# Substitutions in a minibinder designed against diaminopimelate epimerase

The target was diaminopimelate epimerase from Clostridia.

Target sequence: MNSTICRTKTVNLGKPILIPCLIPVKHKSTPNCINVPFIVNSKCYKVTAISFGSPHGAVFVDDVDSVDVQKAGPALGTHSLFPKGANIVFIQVLTREAIKARLWHLEKGESDFTAEAVCVSGVTAIMLHKILTDKAKVYMGENVFQVEPDRRTNEVYLTGPADLLEVQYV

Starting binder sequence: MRKLLSARMFFIVLGIYQLLAQERKENNGKIEFSFEEVKNGLKEYAVDNFTEEELDEMAEEVLELLKEEQ

The predicted pose of the binder on its target:
């Protein structure tokens, strides 16, 4: 009975790293890198830096489908302020509970998803009060995920299609 | 007694905890942080304003996490 219905799986991605020196990102004027202006290709992007296994930069935009990810992604992800590079997520807030994001991966280019990038997107949206609940629905690529912190342990749980998460987190 | 913080509050608490724990580690564990120093750190770290009650709850949690450090 349960095996004939679309399955989901929940995985623990651990705790985000939020301080610049450990991400790493070169930022000293504030104790965090939240909405910091990065100037690339004569445009200003407000970048929030978080590490989940690897450095990520998160950028809120009005419409992810209007972003030239192939140009903006590498410019931000290889920016000198990320001394080890970063994956970049462009995030559109859809509702008070849901976001849509596009991923530019440092090694792969624009990609459908990674578990880490989905968690970065959800965590950033919650932390910056774009999501008003204690969990976030995240659309990335052709998939939907749920990002939920365990508020007692600070560990972040990701729920999504079991087939996708079993392949990546077996 | 212990209130369950919102996810947003907990991420901000986690960020300040990581900052203070790193600073203590770089000083061989010799730095102590007062409640007021933690509250001031939260105010500098947070992107939005919190009520004084919320700041007190967050500062208590930061201090609790610092006591639990391995």
């Amino acid at each position: 009975m349960n095996s004939t219905i679309c399955r989901t799986k929940t995985v623990n991605l651990g705790k985000p790293i939020l301080i610049p020196c450990l991400i790493p990102v070169k930022h000293k004027s504030t104790p965090n890198c939240i909405n910091v202006p990065f100037i690339v290709n004569s445009k200003c992007y407000k970048v929030t830096a978080i590490s989940f296994g690897s450095p990520h930069g998160a950028v809120f935009v009005d419409d992810v489908d209007s972003v030239d990810v192939q140009k903006a992604g590498p410019a931000l992800g290889t920016h000198s302020l990320f001394p080890k590079g970063a994956n970049i997520v462009f995030i559109q807030v859809l509702t008070r509970e849901a976001i849509k994001a596009r991923l530019w991966h440092l090694e792969k280019g624009e990609s459908d998803f990674t578990a880490e990038a989905v968690c970065v997107s959800g965590v950033t949206a919650i932390m910056l009060h774009k999501i008003l609940t204690d969990k976030a629905k995240v659309y990335m690529g052709e998939n939907v995920f749920q990002v939920e912190p365990d508020r007692r342990t600070n560990e972040v749980y990701l729920t999504g299609p079991a087939d996708l998460l079993e392949v990546q987190y077996v | 007694m212990r209130k369950l913080l919102s996810a947003r509050m907990f991420f901000i608490v986690l960020g300040i905890y990581q900052l203070l724990a790193q600073e203590r580690k770089e000083n061989n564990g010799k730095i102590e942080f007062s409640f007021e120093e933690v509250k001031n750190g939260l105010k500098e770290y947070a992107v939005d304003n919190f009520t004084e009650e919320e700041l007190d709850e967050m500062a208590e949690e930061v201090l609790e996490l610092l006591k639990e450090e391995q």

All structures and binding changes were predicted by computer, not measured in the lab.

## 1. Y45→M

The first mutant replaced Y45, in the binder's second helix, with methionine. The tyrosine lay against target P31 and N32, and its backbone hydrogen-bonded to N32. The substitution was predicted to hurt binding, so the starting sequence remained the working design.

M45 touched target N32 and I34 but lost P31 and the hydrogen bond. New contacts elsewhere, from binder I16 to target P31 and from binder Q18 to the backbone of target I19, did not compensate. A flat ring probably suited this loop better than a flexible chain.

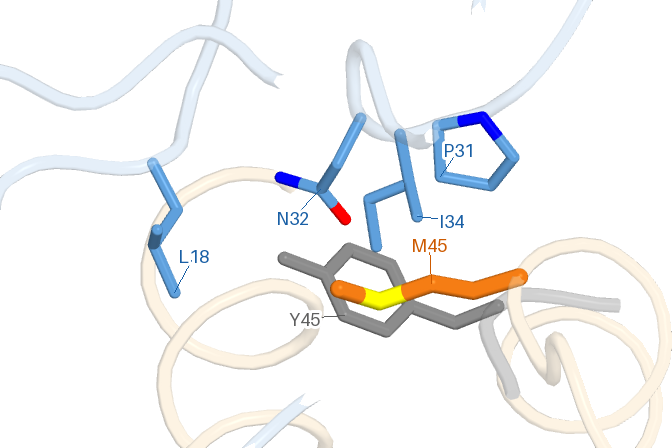
Y45→M beside target L18, P31, N32 and I34, with the old side chain in gray, the new one in orange and target residues in blue. Throughout, dashed lines are the polar contacts of just the one model drawn; a bond that most other predictions lack is treated as absent in the text.

## 2. L5→G

Binder L5, in the loop before the first helix, only grazed target R151 and was changed to glycine. The L5→G variant was a worse predicted binder than the working design.

G5 made marginal contact with target D134 and R151, while binder L4 traded its packing against R151 for a backbone hydrogen bond. Because leucine had made so little direct contact, the loss may have reflected the extra flexibility that glycine gives a loop.

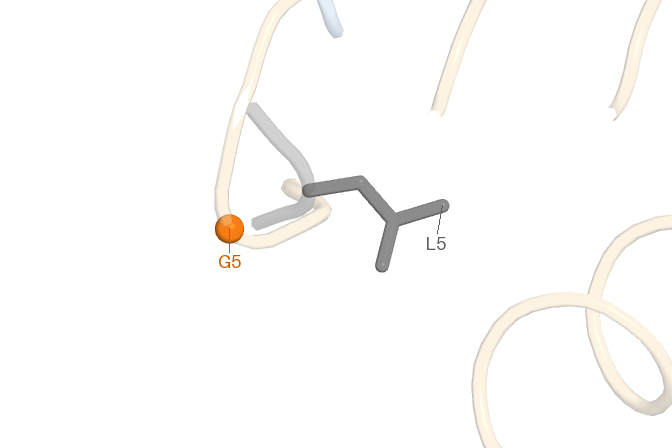
L5→G, with no target residue near enough to be drawn.

## 3. A7→V

Valine replaced A7 in the binder's first helix. The alanine sat against target D134 and P149, with a hydrogen bond from its backbone to D134. This change greatly worsened predicted binding.

The mutant could not be placed reliably on the target, so its contacts were unknown. Valine branches close to the backbone and may have been too bulky where the helix approached the target so closely.

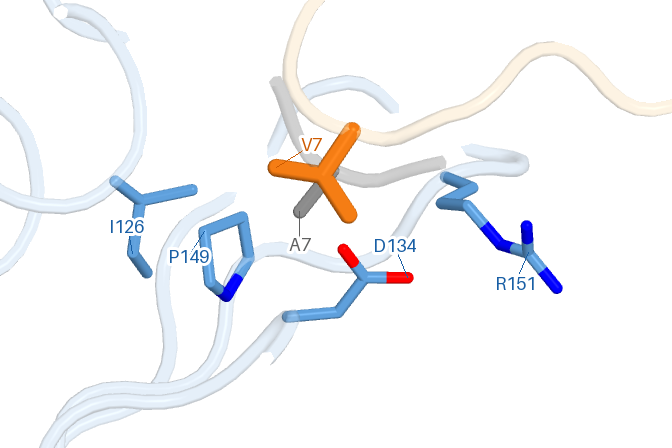
A7→V with target I126, D134, P149 and R151.

## 4. S6→A

Binder S6, the loop residue immediately before the first helix, was changed to alanine. It had made only glancing contact with target D134 and R151. The substitution was predicted to hurt binding severely.

No dependable bound arrangement emerged, and the serine's faint contacts did not explain so large a loss. A serine in this position often caps a helix by accepting a hydrogen bond from an exposed backbone amide, so removing its hydroxyl may have destabilized the first turn.

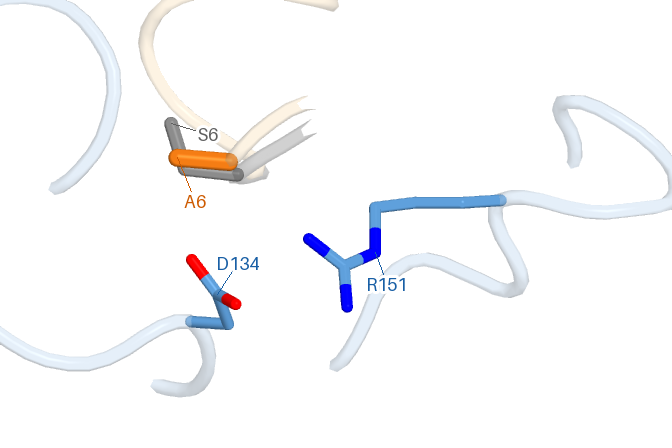
S6→A with target D134 and R151.

## 5. A7→K

This mutant put lysine in place of binder A7, which rested on target P149 and D134 and bonded to the latter through its backbone. Against the target, the A7→K variant was computed to be a far worse binder than the working design.

Its position on the target was uncertain. Lysine could in principle pair with the acidic D134, but this result and the valine result together suggested that the site had little room for anything larger than a methyl group.

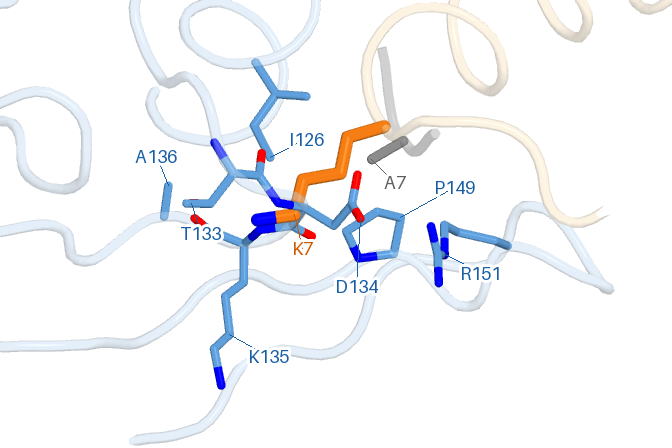
A7→K overlaid on the earlier design's pose, with nearby target residues including I126, D134, K135, P149 and R151.

## 6. L14→I

Isoleucine replaced L14, which projected from the binder's first helix onto target K15, P16, L18 and N154. The exchange sharply worsened modelled binding.

The prediction gave no trustworthy complex to inspect. The two residues are equal in size and both hydrophobic, so shape was the likely cause. Isoleucine branches nearer the backbone, which could have spoiled the fit and is also somewhat less favorable in a helix.

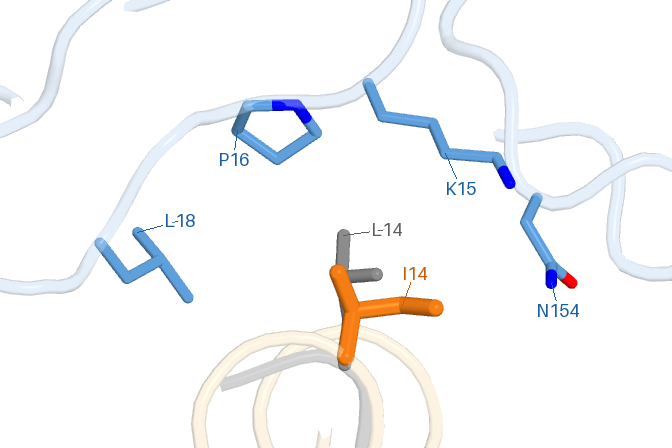
L14→I with target K15, P16, L18 and N154.

## 7. G15→E

Binder G15, in the first helix, lay just within reach of target L18 and I19 and was changed to glutamate. The substitution was predicted to hurt binding to the target.

E15 packed against target L18 and N32 and hydrogen-bonded to N32. Binder R8 and Y45 gained hydrogen bonds to target H129 and N32, respectively, and binder F10 reached target P149. However, binder A7 lost its bond to target D134 and its contact with P149, and binder R8 lost target I126. The added side chain may have shifted the helix, sacrificing contacts that mattered more than those it created.

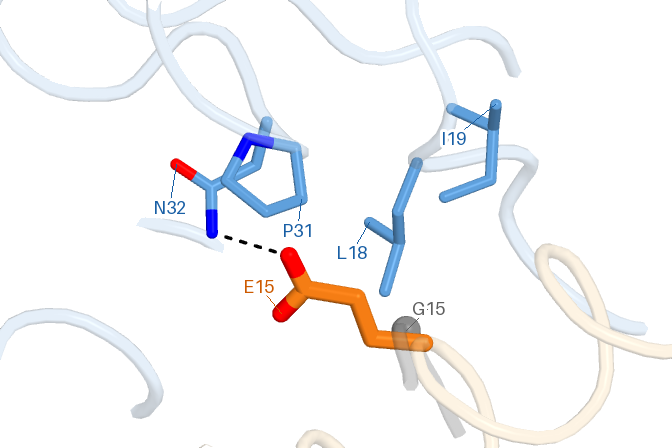
G15→E with target L18, I19, P31 and N32.

## 8. L5→D

Aspartate replaced binder L5, the loop residue that brushed target R151. The L5→D variant was a far worse predicted binder than the working design.

No binding geometry could be assigned with confidence. The nearby arginine might have offered a salt bridge, but target D134 was also close to this loop. Charge repulsion or an altered loop conformation could have accounted for the result.

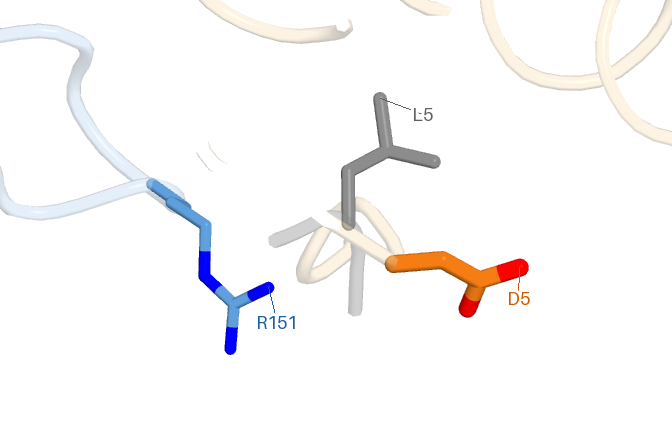
L5→D with target R151.

## 9. F10→R

Binder F10, in the first helix, lay against target R151 and N154 and was changed to arginine. This change improved predicted binding, and the F10→R mutant became the working design.

R10 kept both packing contacts and added target R152. It also hydrogen-bonded to the backbone of target R151 and R152, and to N154 through both its side chain and its own backbone. Arginine probably suited this polar loop because its long stem could pack while its tip donated hydrogen bonds, which phenylalanine's ring cannot do. Bonding to the backbone apparently outweighed any repulsion from the target's arginines.

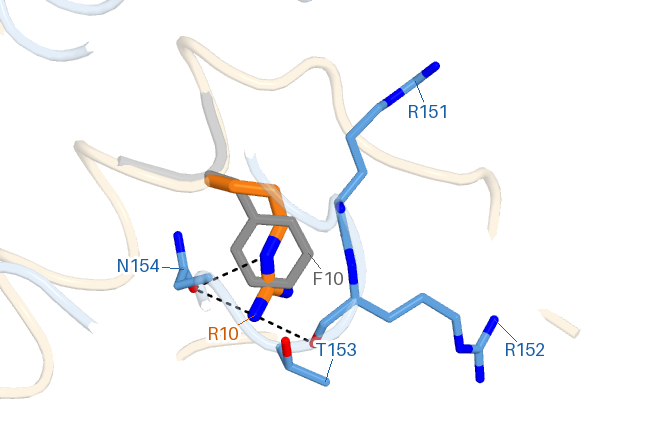
F10→R with target R151, R152, T153 and N154.

## 10. D48→L

Leucine replaced D48, which sat in the loop after the binder's second helix and scarcely reached target H129. The substitution was predicted to leave binding about the same and was not carried forward.

L48 packed against target L128 and H129. Elsewhere, binder R2 gained packing and a backbone hydrogen bond with target R152, and the backbones of binder L5 and target R151 bonded to each other. These additions brought no clear benefit, perhaps because they lay at the edges of the interface.

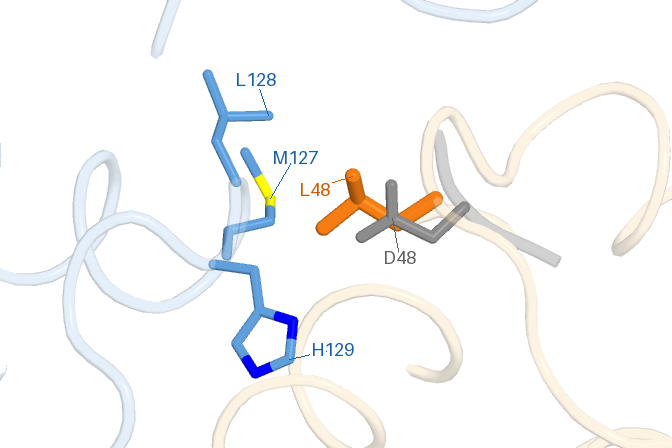
D48→L with target M127, L128 and H129.

## 11. Q18→R

Binder Q18, in the first helix, was changed to arginine. The glutamine hydrogen-bonded to the backbone of target P16 and L18 and rested against I19. The Q18→R variant was computed to be a far worse binder than the working design.

The mutant had no reliable placement on the target. Glutamine's amide can both donate and accept hydrogen bonds, whereas arginine's longer side chain only donates. It therefore probably could not match the same stretch of target backbone.

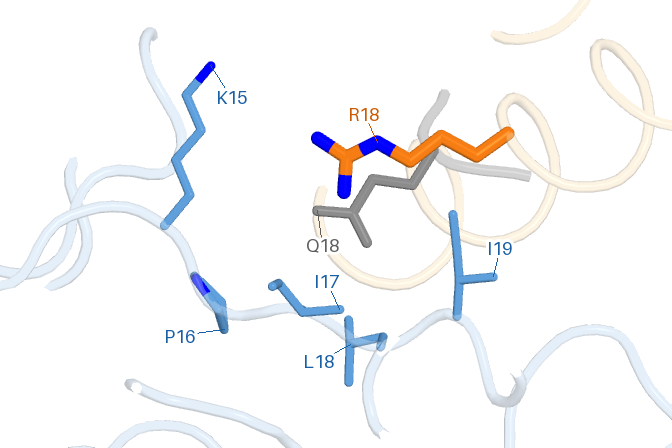
Q18→R with target K15, P16, I17, L18 and I19.

## 12. S6→N

Asparagine replaced binder S6, which skimmed target D134 and R151 from just before the first helix. The exchange worsened predicted binding.

N6 kept the same faint contacts. Binder Q22 gained contact with target L22, but binder R10 no longer packed against target R152. Asparagine can also cap a helix, and an imperfect cap would be consistent with a milder loss than alanine had caused in the earlier working design.

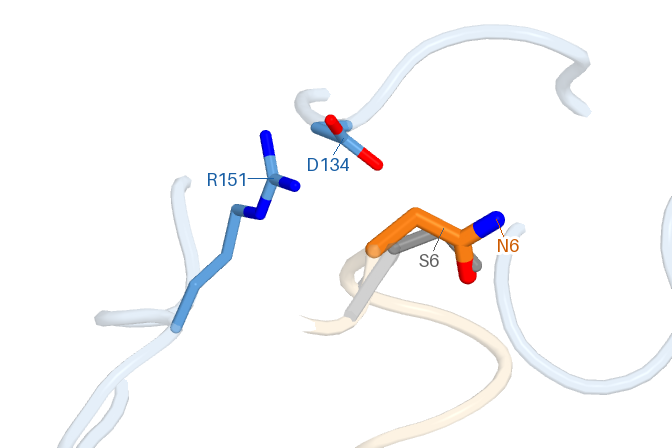
S6→N with target D134 and R151.

## 13. L5→E

This mutant changed binder L5 to glutamate. In the working design, the backbone of this loop residue now hydrogen-bonded to target R151. The substitution was predicted to hurt binding greatly.

E5 lost that bond and only grazed target D134. Binder L4 lost its packing against target R151, and binder R10 lost both its packing and its hydrogen bond with target R152. A new bond from binder D48 to target H129 did not offset this. As with aspartate, repulsion from target D134 may have displaced the loop.

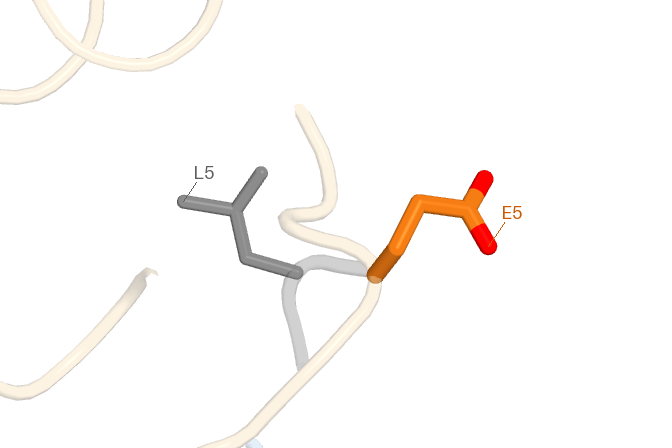
L5→E, with no target residue within drawing range.

## 14. Y45→W

Tryptophan replaced binder Y45, which lay on target P31 and N32 and bonded to N32 through its backbone. The Y45→W variant was a better predicted binder than the working design, and the substitution was carried forward alongside F10→R.

W45 preserved the tyrosine's contacts and extended to target L18 and I19. Its larger ring probably bridged the two target loops and covered more hydrophobic surface. This agreed with the methionine result, in which removing the ring had weakened predicted binding.

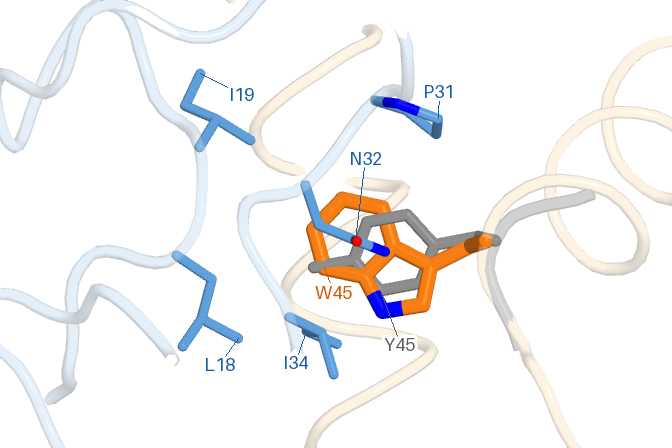
Y45→W with target L18, I19, P31, N32 and I34.

## 15. L14→Y

Binder L14, seated among target K15, P16, L18 and N154, was changed to tyrosine. This change greatly worsened modelled binding.

Y14 retained target K15 and N154 but lost the hydrophobic P16 and L18, and the side chain of binder R10 lost its hydrogen bond to target N154. New contacts from binder R2 to target R152 and from binder L5 to target R151 did not make up the difference. Together with the isoleucine result, this suggested a site closely matched to leucine's shape.

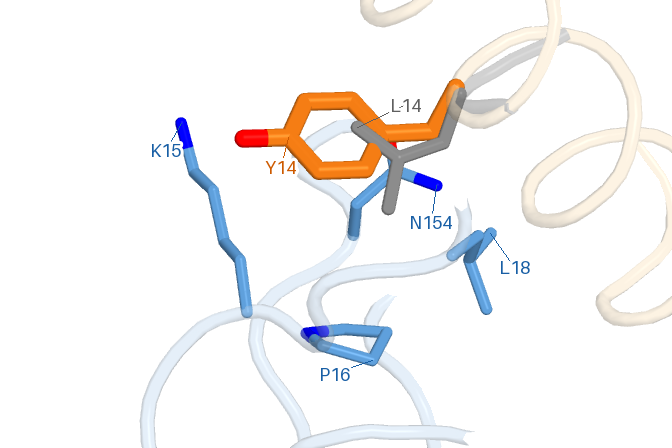
L14→Y with target K15, P16, L18 and N154.

## 16. R10→Y

Tyrosine replaced binder R10, which packed against and hydrogen-bonded to target R151, R152 and N154. The substitution was predicted to hurt binding, so arginine was retained.

Y10 touched only target R151 and N154, as the original phenylalanine had, and made none of the hydrogen bonds. A hydroxyl on a rigid ring apparently could not reproduce the reach and bonding pattern of arginine.

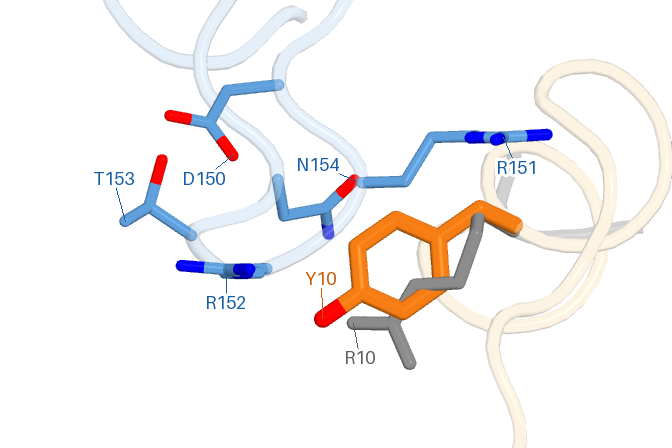
R10→Y with target D150, R151, R152, T153 and N154.

## 17. L5→W

Binder L5, whose backbone bonded to target R151, was changed to tryptophan. The L5→W variant was a worse predicted binder than the working design.

W5 lost the bond and merely brushed target R151, and binder R10 lost its side-chain bond to target N154. Binder A7, Q22 and E44 gained packing against target R151, L22 and P31, respectively. Since small, acidic and bulky replacements had all fared worse, leucine probably helped to hold the loop in a suitable conformation.

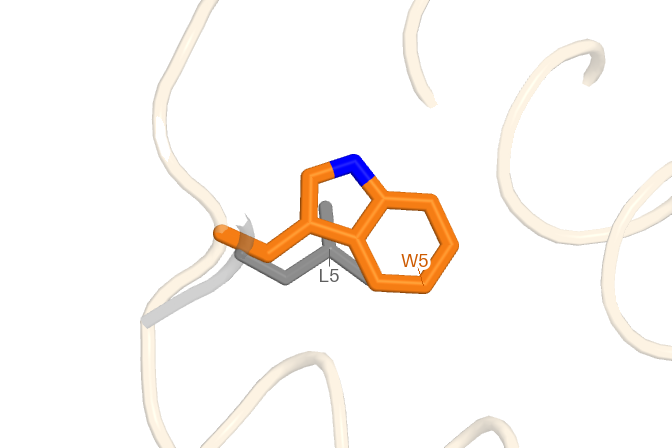
L5→W, with no target residue close enough to appear.

## The best design and what the target favored

The best design carried F10→R and Y45→W. It was predicted to bind far better than the starting design, and its interface was modelled with confidence.

Final binder sequence: MRKLLSARMRFIVLGIYQLLAQERKENNGKIEFSFEEVKNGLKEWAVDNFTEEELDEMAEEVLELLKEEQ

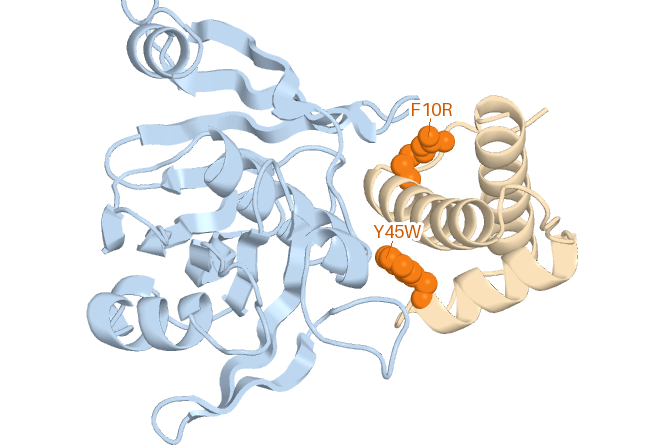
The whole final complex, with the target in pale blue, the binder in pale orange and the substituted side chains, R10 and W45, as orange spheres.

The predictions favored an interface carried mainly by the binder's first helix. Binder F11 lay in a hydrophobic patch formed by target P16, V123, I126, M127, P149 and V156, and binder R8 packed alongside on target I126, M127 and H129, although neither binder residue was varied. Around them, the preferred binder residues were a small alanine at position 7, an arginine at 10 to bond with the target's R151–N154 loop, a leucine at 14 for hydrophobic fit, and a glutamine at 18 to pair with the backbone of target P16 and L18. On the second helix, position 45 favored a large aromatic ring spanning target L18, I19, P31 and N32.

The predictions also favored keeping binder L5 and S6, despite their sparse contacts. They argued against acidic residues at binder position 5, larger side chains at 7, aromatic rings at 10, isoleucine or tyrosine at 14, glutamate at 15, arginine at 18 and methionine at 45. Added contacts improved predicted binding only where the existing ones were preserved.